# Shaping an antibody against a helix-two turn-helix domain

A glutamate in a loop between helices sits at the centre of the site on our target, an integration host factor-like helix-two turn-helix domain-containing protein. All three heavy-chain binding loops of the starting antibody Fv converge on it.

Target sequence: MSPAANSPTKHTAAPERSLNQRMDALQKANVIRTRRAQLKRDLKAGRVSIHQLLLEPPEFLETAKVFDMLLAVPKYGRVKANKILQTCRISPSKTIGGLSDRQRAELVGMLRK

Starting design: VH: QVQLQESGPGLVKPSETLSLTCTVSGFSLSNAILHWVRQAPGKGLEWLGVIYKGGITTYNTPFTSRLTISVDTSKNQFSLKLSSVTAADTAVYYCARSKRRIIDHWGQGTLVTVSS VL: EIVLTQSPDFQSVTPKEKVTITCRASQSFSNSLHWYQQKPDQSPKLLIKHANELMSGIPSRFSGSGSGTDFTLTINSLEAEDAATYYCQQSNSLRYTFGQGTKLEIK

Predicted starting complex, target first:
Amino acid sequence: MSPAANSPTKHTAAPERSLNQRMDALQKANVIRTRRAQLKRDLKAGRVSIHQLLLEPPEFLETAKVFDMLLAVPKYGRVKANKILQTCRISPSKTIGGLSDRQRAELVGMLRK
Amino acid sequence: QVQLQESGPGLVKPSETLSLTCTVSGFSLSNAILHWVRQAPGKGLEWLGVIYKGGITTYNTPFTSRLTISVDTSKNQFSLKLSSVTAADTAVYYCARSKRRIIDHWGQGTLVTVSS
Amino acid sequence: EIVLTQSPDFQSVTPKEKVTITCRASQSFSNSLHWYQQKPDQSPKLLIKHANELMSGIPSRFSGSGSGTDFTLTINSLEAEDAATYYCQQSNSLRYTFGQGTKLEIK
């Protein structure tokens, strides 16, 4: 029983605009997840190199964790990925878009080896 | 404002090395991702290569043996050298900048003619 | 390498008419395809990024669509100033490529 939905005071424009904004954000999030999933498959298959991806990341990777993208590459397990990040002084929670120029350069140099 | 300006000799003899410089302003060269693209007269655009932050390069496959792209951050310049040129290398050469894999700014271009 | 093939190579068009230019990719990719306009003696100008995102300052008569292997640039009502060569370009692979170009002329 949800008689609150029948309340006459529920017909304001402001709640409608807020709903449209939330639906747009959800659609963008779904596109991002789909593109990241395809990219992870490409990394696993060796069709894309992780170090060159880090050199100029596409927009949909900006909020992805560096750690998660490293784990998509077959030769890196959790232990190795953590050691790489520790060596470069990069937090495990650091996003690709949040890397400083120093962090990006050191990480790319490590991954090219 | 972002600006890119190509410079170099307009005439190069066959078998010699074509050498161009791109001078940039309005952004830090140390943070830039820079491309060379060329266009033969009456023909289409041909991507030559890119240099990333830190000096890592990727070249278009036909040019891997002849092309060198480099950067001099102290002069705000990056350079193209193309060795062993022929008449087929006659073109307008553009330098360009990209962000997030989008080329968003181009230089005005400079014509290089390869002729004896 | 991703090859981009444009169609047509050349088209003579009456003002106010709709123009459609296609770009076909040799490999499927999502939306890392961009459109440039080049007028004579000028540098290329970015019109549309990511298949369908119109750049600021570009007239709304220009639009883009497509994904995968088939992409389209549309000019809904051609103006005389739109006479130019149009290129598609992909940034999906580490090596960028351009289509061969489509030259539009005004009848």
């Amino acid at each position: 029983m949800s008689p609150a939905a029948n309340s006459p005071t529920k017909h304001t424009a402001a709640p409608e605009r807020s709903l449209n904004q939330r639906m747009d954000a959800l659609q963008k999030a779904n596109v991002i997840r789909t593109r990241r999933a395809q990219l992870k498959r490409d990394l696993k298959a060796g069709r894309v190199s992780i170090h060159q991806l880090l050199l100029e990341p596409p927009e949909f990777l900006e909020t992805a964790k560096v750690f998660d993208m490293l784990l998509a590459v077959p030769k890196y397990g959790r232990v190795k990925a953590n050691k790489i990040l520790q060596t470069c002084r990069i937090s495990p929670s650091k996003t690709i878009g949040g890397l400083s120029d120093r962090q990006r350069a050191e990480l790319v140099g490590m991954l090219r080896k | 404002q972002v600006q890119l300006q190509e410079s170099g000799p307009g005439l190069v003899k066959p078998s010699e090395t074509l050498s161009l410089t791109c001078t940039v302003s309005g952004f830090s060269l140390s943070n830039a991702i820079l491309h060379w693209v060329r266009q033969a007269p009456g023909k289409g655009l041909e991507w030559l290569g890119v240099i990333y932050k830190g000096g890592i390069t990727t070249y278009n496959t036909p040019f891997t043996s002849r092309l060198t792209i480099s950067v001099d951050t102290s002069k705000n310049q990056f350079s193209l050298k193309l060795s062993s040129v022929t008449a087929a290398d006659t073109a307008v050469y553009y330098c360009a900048r990209s962000k997030r894999r989008i080329i968003d700014h181009w230089g005005q271009g400079t014509l290089v003619t390869v002729s004896s | 390498e991703i090859v981009l093939t444009q169609s047509p190579d050349f088209q003579s068009v009456t003002p106010k008419e709709k123009v459609t230019i296609t770009c076909r990719a040799s490999q499927s990719f999502s939306n890392s395809l961009h459109w440039y306009q080049q007028k004579p003696d000028q540098s290329p100008k970015l019109l549309i990024k990511h298949a369908n995102e119109l750049m600021s300052g570009i007239p709304s008569r220009f639009s883009g669509s497509g994904s995968g292997t088939d992409f389209t640039l549309t000019i809904n009502s051609l103006e005389a100033e739109d006479a130019a060569t149009y290129y598609c370009q992909q940034s999906n692979s580490l090596r960028y490529t351009f289509g061969q170009g489509t030259k539009l002329e005004i009848k």

Residues marked HC or LC belong to the antibody's heavy or light chain, and all others to the target. Numbering runs sequentially along each chain. Every structure and effect on binding here comes from computational prediction, not from laboratory measurement.

The central glutamate, Glu56, starts out hydrogen-bonded to HC Ser98 and, through backbone bonds, to HC Arg100 and HC Arg101. HC Ile33 and HC Tyr52 rest against it. Farther out, HC Lys53 pairs with Asp101, while the light chain reaches Arg35 and Gln52. Each step alters the best design so far and is compared with it.

## Step 1: LC N92L

Following LC N92L, the complex is predicted to be far more stable. LC Asn92, in CDR-L3, has no lasting contact with the target, whereas leucine settles against Leu39, Val48 and Leu53. Covering this hydrophobic patch probably drives the gain. Elsewhere, HC Arg101 gains a hydrogen bond to the Gln52 backbone and LC Lys49 a salt bridge to Glu59, although LC Asn31 loses its bond to Arg35. The swap is kept.

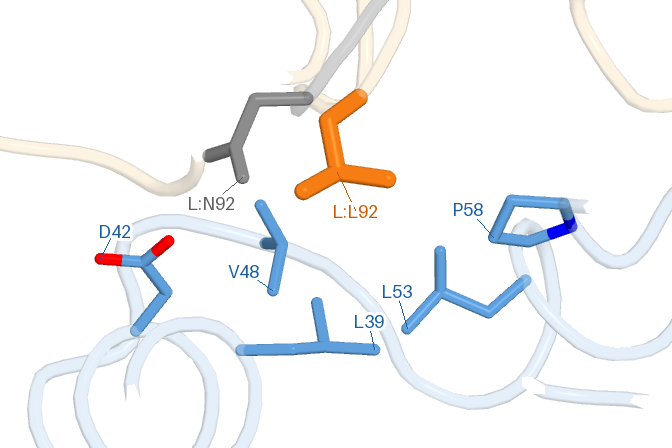
LC N92L near Leu39, Asp42, Val48 and Leu53, with the old side chain in gray overlaid on the new pose, the new one in orange and target residues in blue. Throughout, dashed lines are the polar contacts of just the one model drawn; the discussion ignores those that don't recur across predictions.

## Step 2: LC L92V

Predicted affinity following LC L92V turns out far lower. Valine gives up leucine's packing and only grazes Asp42, Arg47 and Val48, and the LC Lys49 salt bridge disappears. Hydrophobicity is apparently of little use without enough reach. Leucine stays.

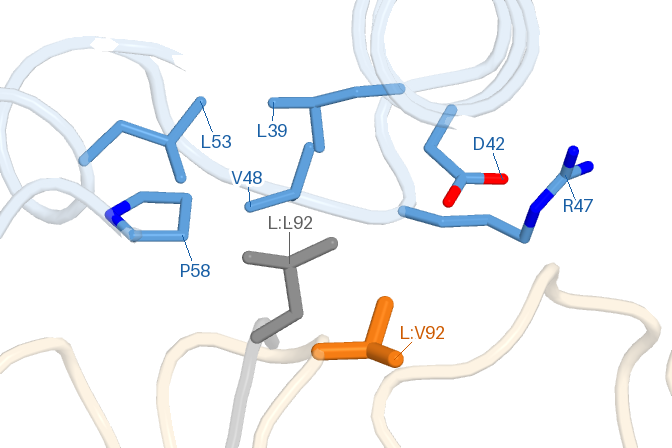
LC L92V with Leu39, Asp42, Arg47, Val48 and Leu53.

## Step 3: LC L92Y

With LC L92Y, affinity is expected to decrease. Tyrosine keeps contact with Leu39 and hydrogen-bonds to Asp42, but leaves Val48 and Leu53. The two polar links gained in step 1 also go. The large, polar-tipped ring seems to fit less well than leucine, which is retained.

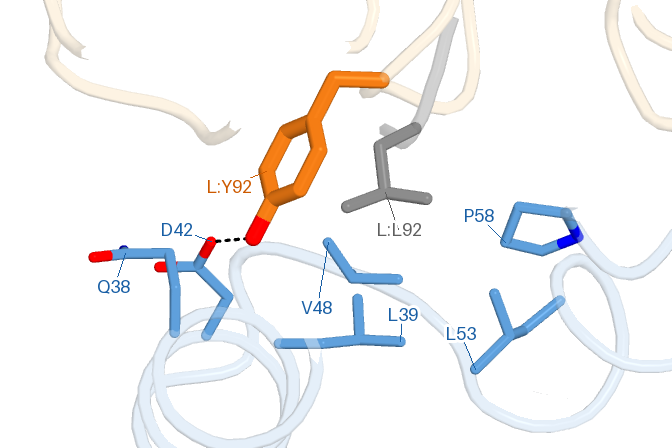
LC L92Y with Leu39, Asp42, Val48 and Leu53.

## Step 4: LC L92Y and LC L94I

Grafting LC L92Y and LC L94I onto the best design so far greatly loosens its modelled grip. The antibody shifts, and LC Tyr92 engages only Asp42. LC Ile94 still touches Gln52 but lacks leucine's backbone hydrogen bond to it, and HC Lys99 loses its backbone bond to Glu56. Since tyrosine alone costs less, the branched isoleucine probably adds to the damage in this pairing. Both swaps are dropped.

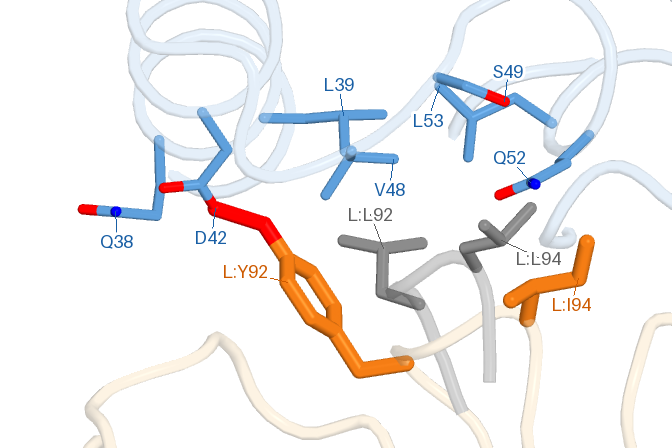
LC L92Y and LC L94I with Leu39, Asp42, Val48, Gln52 and Leu53.

## Step 5: HC Y52F and LC S93D

The variant with HC Y52F and LC S93D is predicted to bind far worse than the best design so far. Without its hydroxyl, the CDR-H2 ring keeps Leu55 but trades Glu56 for Gln52. In CDR-L3, aspartate brushes Arg47 and Gln52 as serine does, losing a faint contact with Val48. Either the altered ring contact or a poorly paired charge could be responsible, and neither swap is kept.

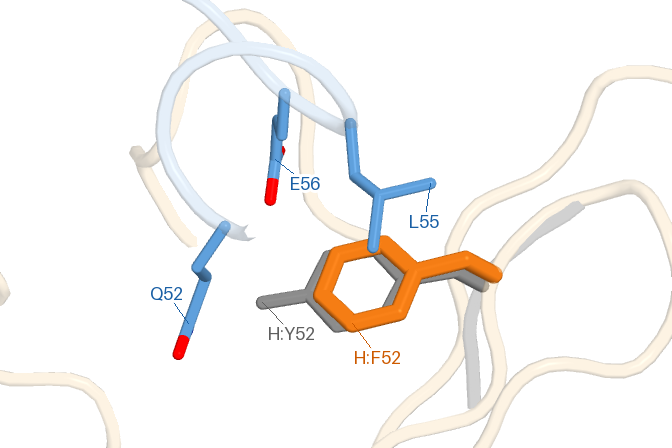
HC Y52F with Gln52, Leu55 and Glu56.

## Step 6: HC I33V

Here HC I33V keeps computed binding about steady. Both side chains lie against Glu56 from CDR-H1, so isoleucine's extra carbon appears to contribute little. With no clear gain, the swap is set aside.

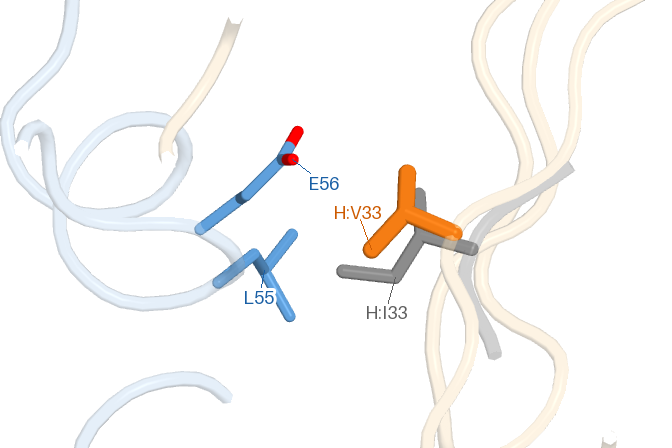
HC I33V with Leu55 and Glu56.

## Step 7: HC R100H

Following HC R100H, the modelled complex is about equally stable. This CDR-H3 position keeps its backbone bond to Glu56 and its packing against Pro58 and Glu59. A hydrogen bond replaces the salt bridge to Glu62, and LC Lys49 loses its bridge to Glu59, suggesting that these charge pairs are dispensable. Arginine remains.

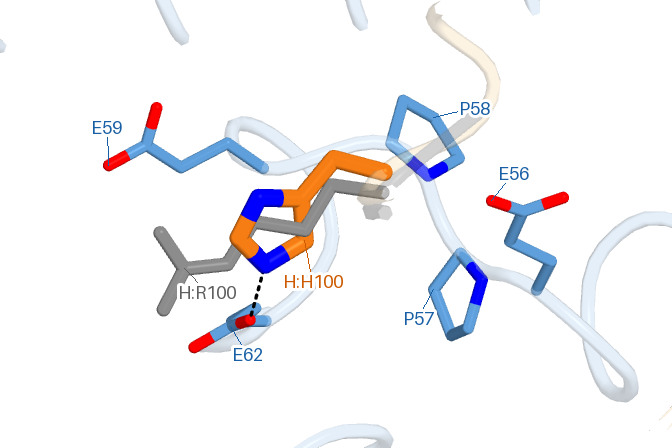
HC R100H with Glu56, Pro58, Glu59 and Glu62.

## Step 8: HC I102L

Computed affinity following HC I102L turns out essentially unchanged. Either isomer only skims Glu56 from CDR-H3, so moving the branch point has little to act on. The swap is not adopted.

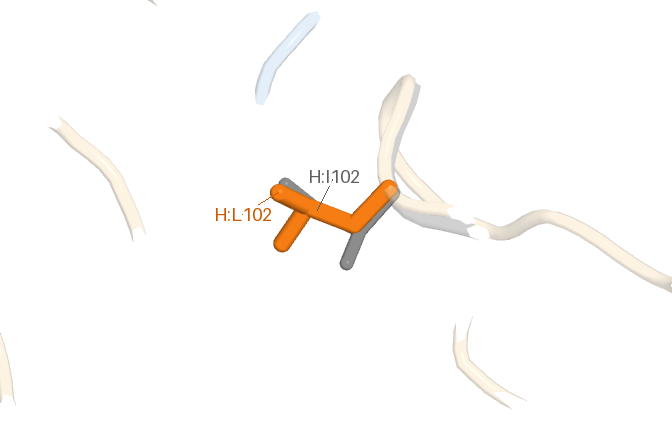
HC I102L, with no target residue near enough to draw.

## Step 9: HC S98R and LC Y96N

With HC S98R and LC Y96N, affinity is expected to fall sharply. Beforehand, HC Ser98 in CDR-H3 hydrogen-bonds to Glu56, which LC Tyr96 in CDR-L3 touches lightly. The variant cannot be placed reliably on the target, so its contacts are unknown. Arginine may be too bulky despite its complementary charge, or losing the tyrosine may unsettle the loops. Both swaps are discarded.

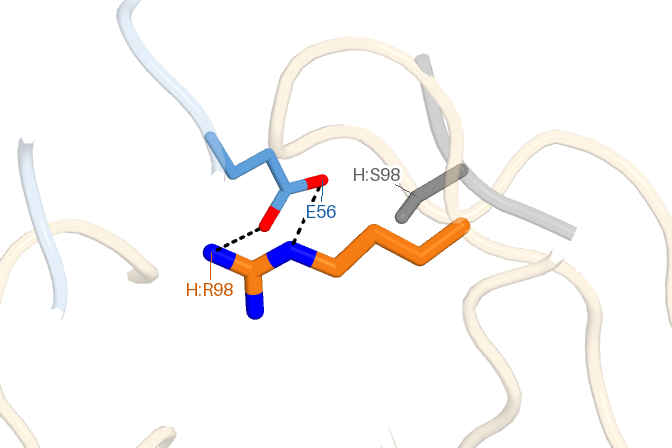
HC S98R with Glu56.

## Step 10: HC I33T and HC R100Y

Grafting HC I33T and HC R100Y onto the best design so far improves its predicted grip. Threonine meets Glu56 as isoleucine does. Tyrosine preserves the backbone bond to Glu56 and lies across Pro58, Glu59 and Glu62, although the salt bridges from HC Arg100 and LC Lys49 are lost. An aromatic ring may suit the proline surface, and threonine may be a better neighbour for a carboxylate, but neither swap is tested alone. Both are carried forward.

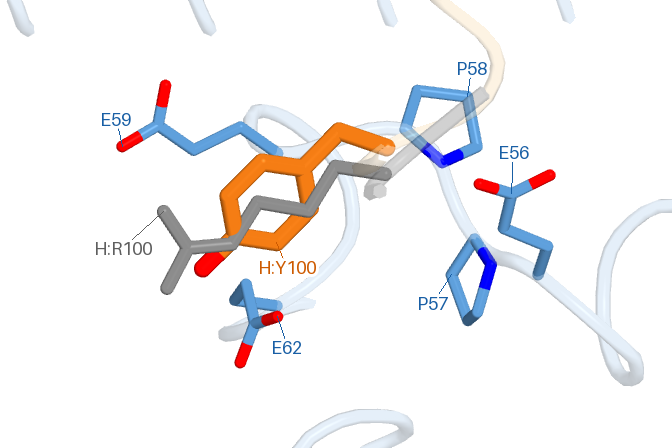
HC R100Y with Glu56, Pro58, Glu59 and Glu62.

## Step 11: HC Y52V

Set against the best design so far, the HC Y52V variant is predicted to bind worse. HC Tyr52 now hydrogen-bonds to Gln52 while covering Leu55 and Glu56, and valine reaches only Leu55. New contacts elsewhere, including a bond from HC Arg101 to the Glu56 backbone, apparently cannot make up for the ring and its hydroxyl. Tyrosine stays.

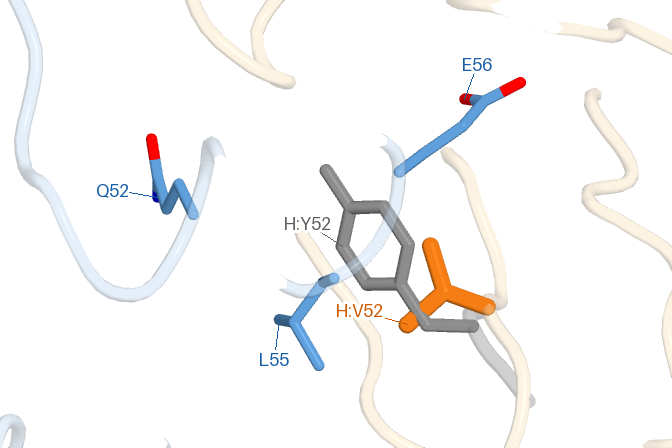
HC Y52V with Gln52, Leu55 and Glu56.

## Step 12: LC S30W

Here LC S30W leaves predicted binding roughly level. In CDR-L1, serine touches Gln38 and holds Asp42 through side-chain and backbone hydrogen bonds. Tryptophan keeps only the Gln38 contact, and the contacts do not explain why this costs so little. Serine is retained.

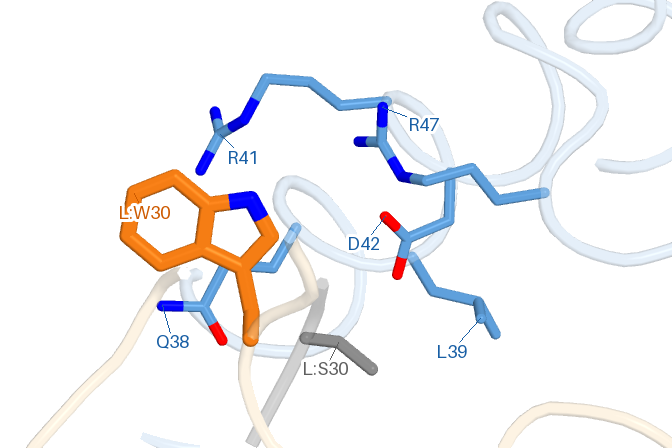
LC S30W with Gln38, Arg41, Asp42 and Arg47.

## Step 13: HC S98Y and LC E53D

Following HC S98Y and LC E53D, the complex is computed to be far less stable. The swaps replace the serine bonded to Glu56 and shorten the CDR-L2 glutamate paired with Arg35. No trustworthy bound structure emerges, so crowding at Glu56 and a weakened salt bridge both remain conjecture. Neither swap is kept.

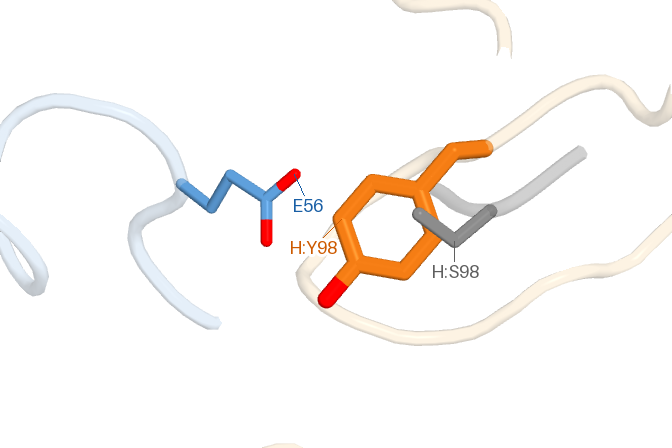
HC S98Y with Glu56.

## Step 14: LC S28G and LC F29H

Modelled affinity following LC S28G and LC F29H turns out about the same. Glycine preserves the CDR-L1 backbone bond to Arg47, which does not need serine's side chain. Histidine, like phenylalanine, hardly meets the target. Neighbouring LC Ser30 loses a hydrogen bond to Asp42 without evident cost. The pair is set aside.

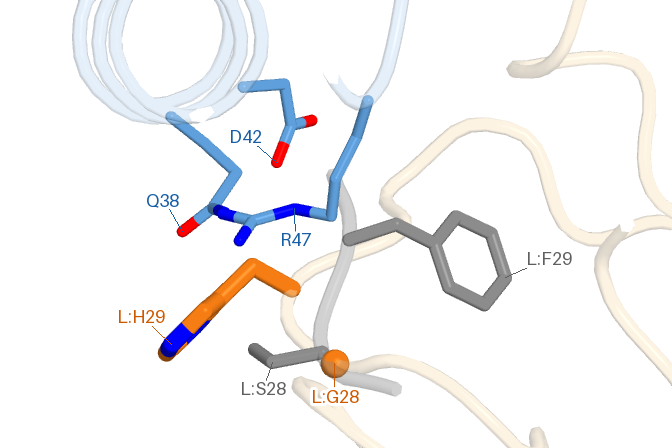
LC S28G and LC F29H with Gln38, Asp42 and Arg47.

## Step 15: LC L92Y

With LC L92Y, now alongside the swaps from step 10, affinity is expected to decrease. Leucine here lies against Asp42 and Val48. Tyrosine keeps both and adds hydrogen bonds with Arg47 and Gln52, but LC Ser28 and LC Ser30 lose their backbone bonds to Arg47 and Asp42, respectively. The ring may win its contacts at the neighbouring loop's expense. Leucine stays.

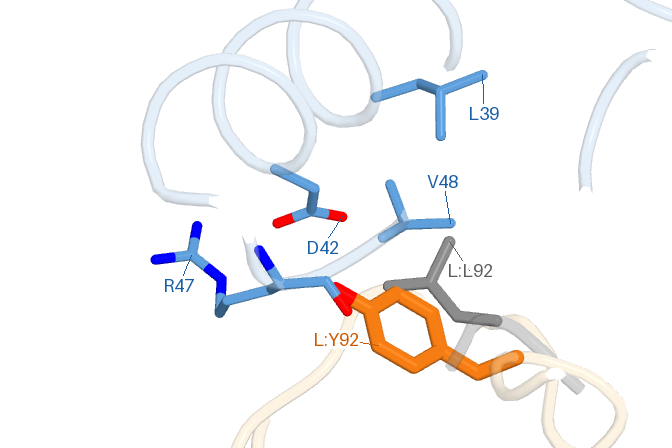
LC L92Y with Leu39, Asp42, Arg47 and Val48.

## Step 16: HC Y52V and HC K99N

Grafting HC Y52V and HC K99N onto the best design so far greatly loosens its predicted grip. Valine again reaches only Leu55. In CDR-H3, asparagine loses lysine's backbone bond to Glu56, and HC Arg101 leaves Pro58. The loss exceeds that from valine alone, suggesting that asparagine disturbs the loop's shape in this combination. Both swaps are dropped.

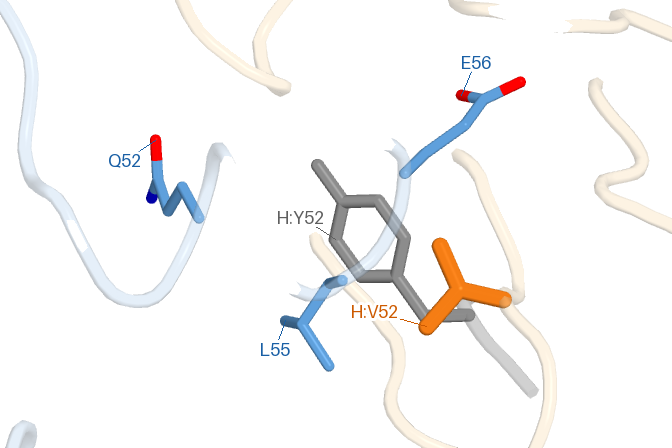
HC Y52V with Gln52, Leu55 and Glu56.

## Step 17: LC R95P

The LC R95P variant is predicted to bind better than the best design so far. Neither residue at this CDR-L3 position makes a lasting target contact, yet HC Arg101 gains a bond to the Glu56 backbone and packing against Pro57. Proline restricts backbone motion, so it may act indirectly, steadying CDR-L3 and the adjacent CDR-H3. The swap is kept.

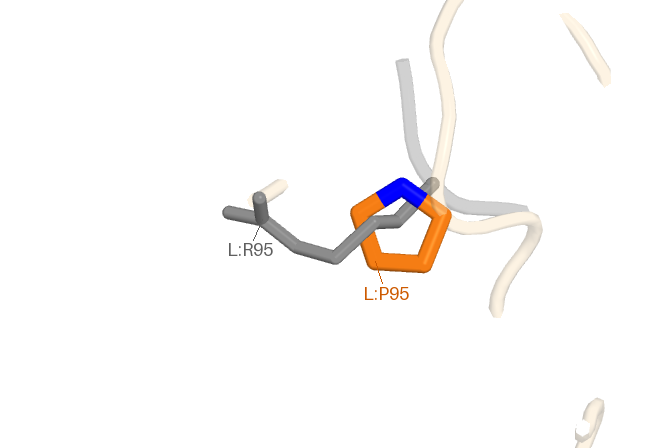
LC R95P, with no target residue near enough to draw.

## The resulting design

The best design overall carries HC I33T, HC R100Y, LC N92L and LC R95P. It is predicted to bind far better than the start, with a confidently modelled interface.

Final design: VH: QVQLQESGPGLVKPSETLSLTCTVSGFSLSNATLHWVRQAPGKGLEWLGVIYKGGITTYNTPFTSRLTISVDTSKNQFSLKLSSVTAADTAVYYCARSKYRIIDHWGQGTLVTVSS VL: EIVLTQSPDFQSVTPKEKVTITCRASQSFSNSLHWYQQKPDQSPKLLIKHANELMSGIPSRFSGSGSGTDFTLTINSLEAEDAATYYCQQSLSLPYTFGQGTKLEIK

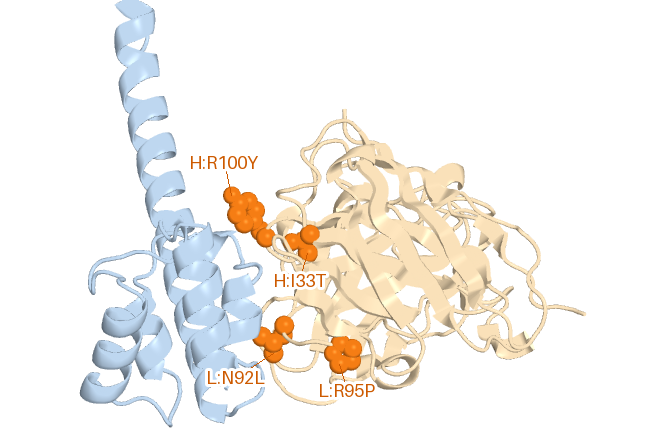
The whole final complex, with the target in pale blue, the antibody in pale orange and side chains that differ from the start as orange spheres.

## What this target wants from a binder

The predictions favor surrounding Glu56 with hydrogen bonds, from HC Ser98 and through backbone bonds at HC positions 99 to 101, with HC Tyr52 covering Leu55 and Glu56. They also favor leucine at LC position 92, beside the hydrophobic patch around Val48, where valine seems too short and tyrosine too large.

HC Thr33 and HC Tyr100 are favored as a pair, and LC Pro95 appears to give support from behind the interface. HC Lys53 and LC Glu53 supply salt bridges to Asp101 and Arg35, though neither is tested alone. HC position 102 and LC positions 28 to 30 tolerate the swaps tried.

The predictions argue against shrinking HC Tyr52 or disturbing the CDR-H3 backbone bonds. Bulky residues at HC position 98 also look risky, although both examples come with a second swap. Adding positive charge simply because the site has glutamates finds no support here, and fit appears to matter more.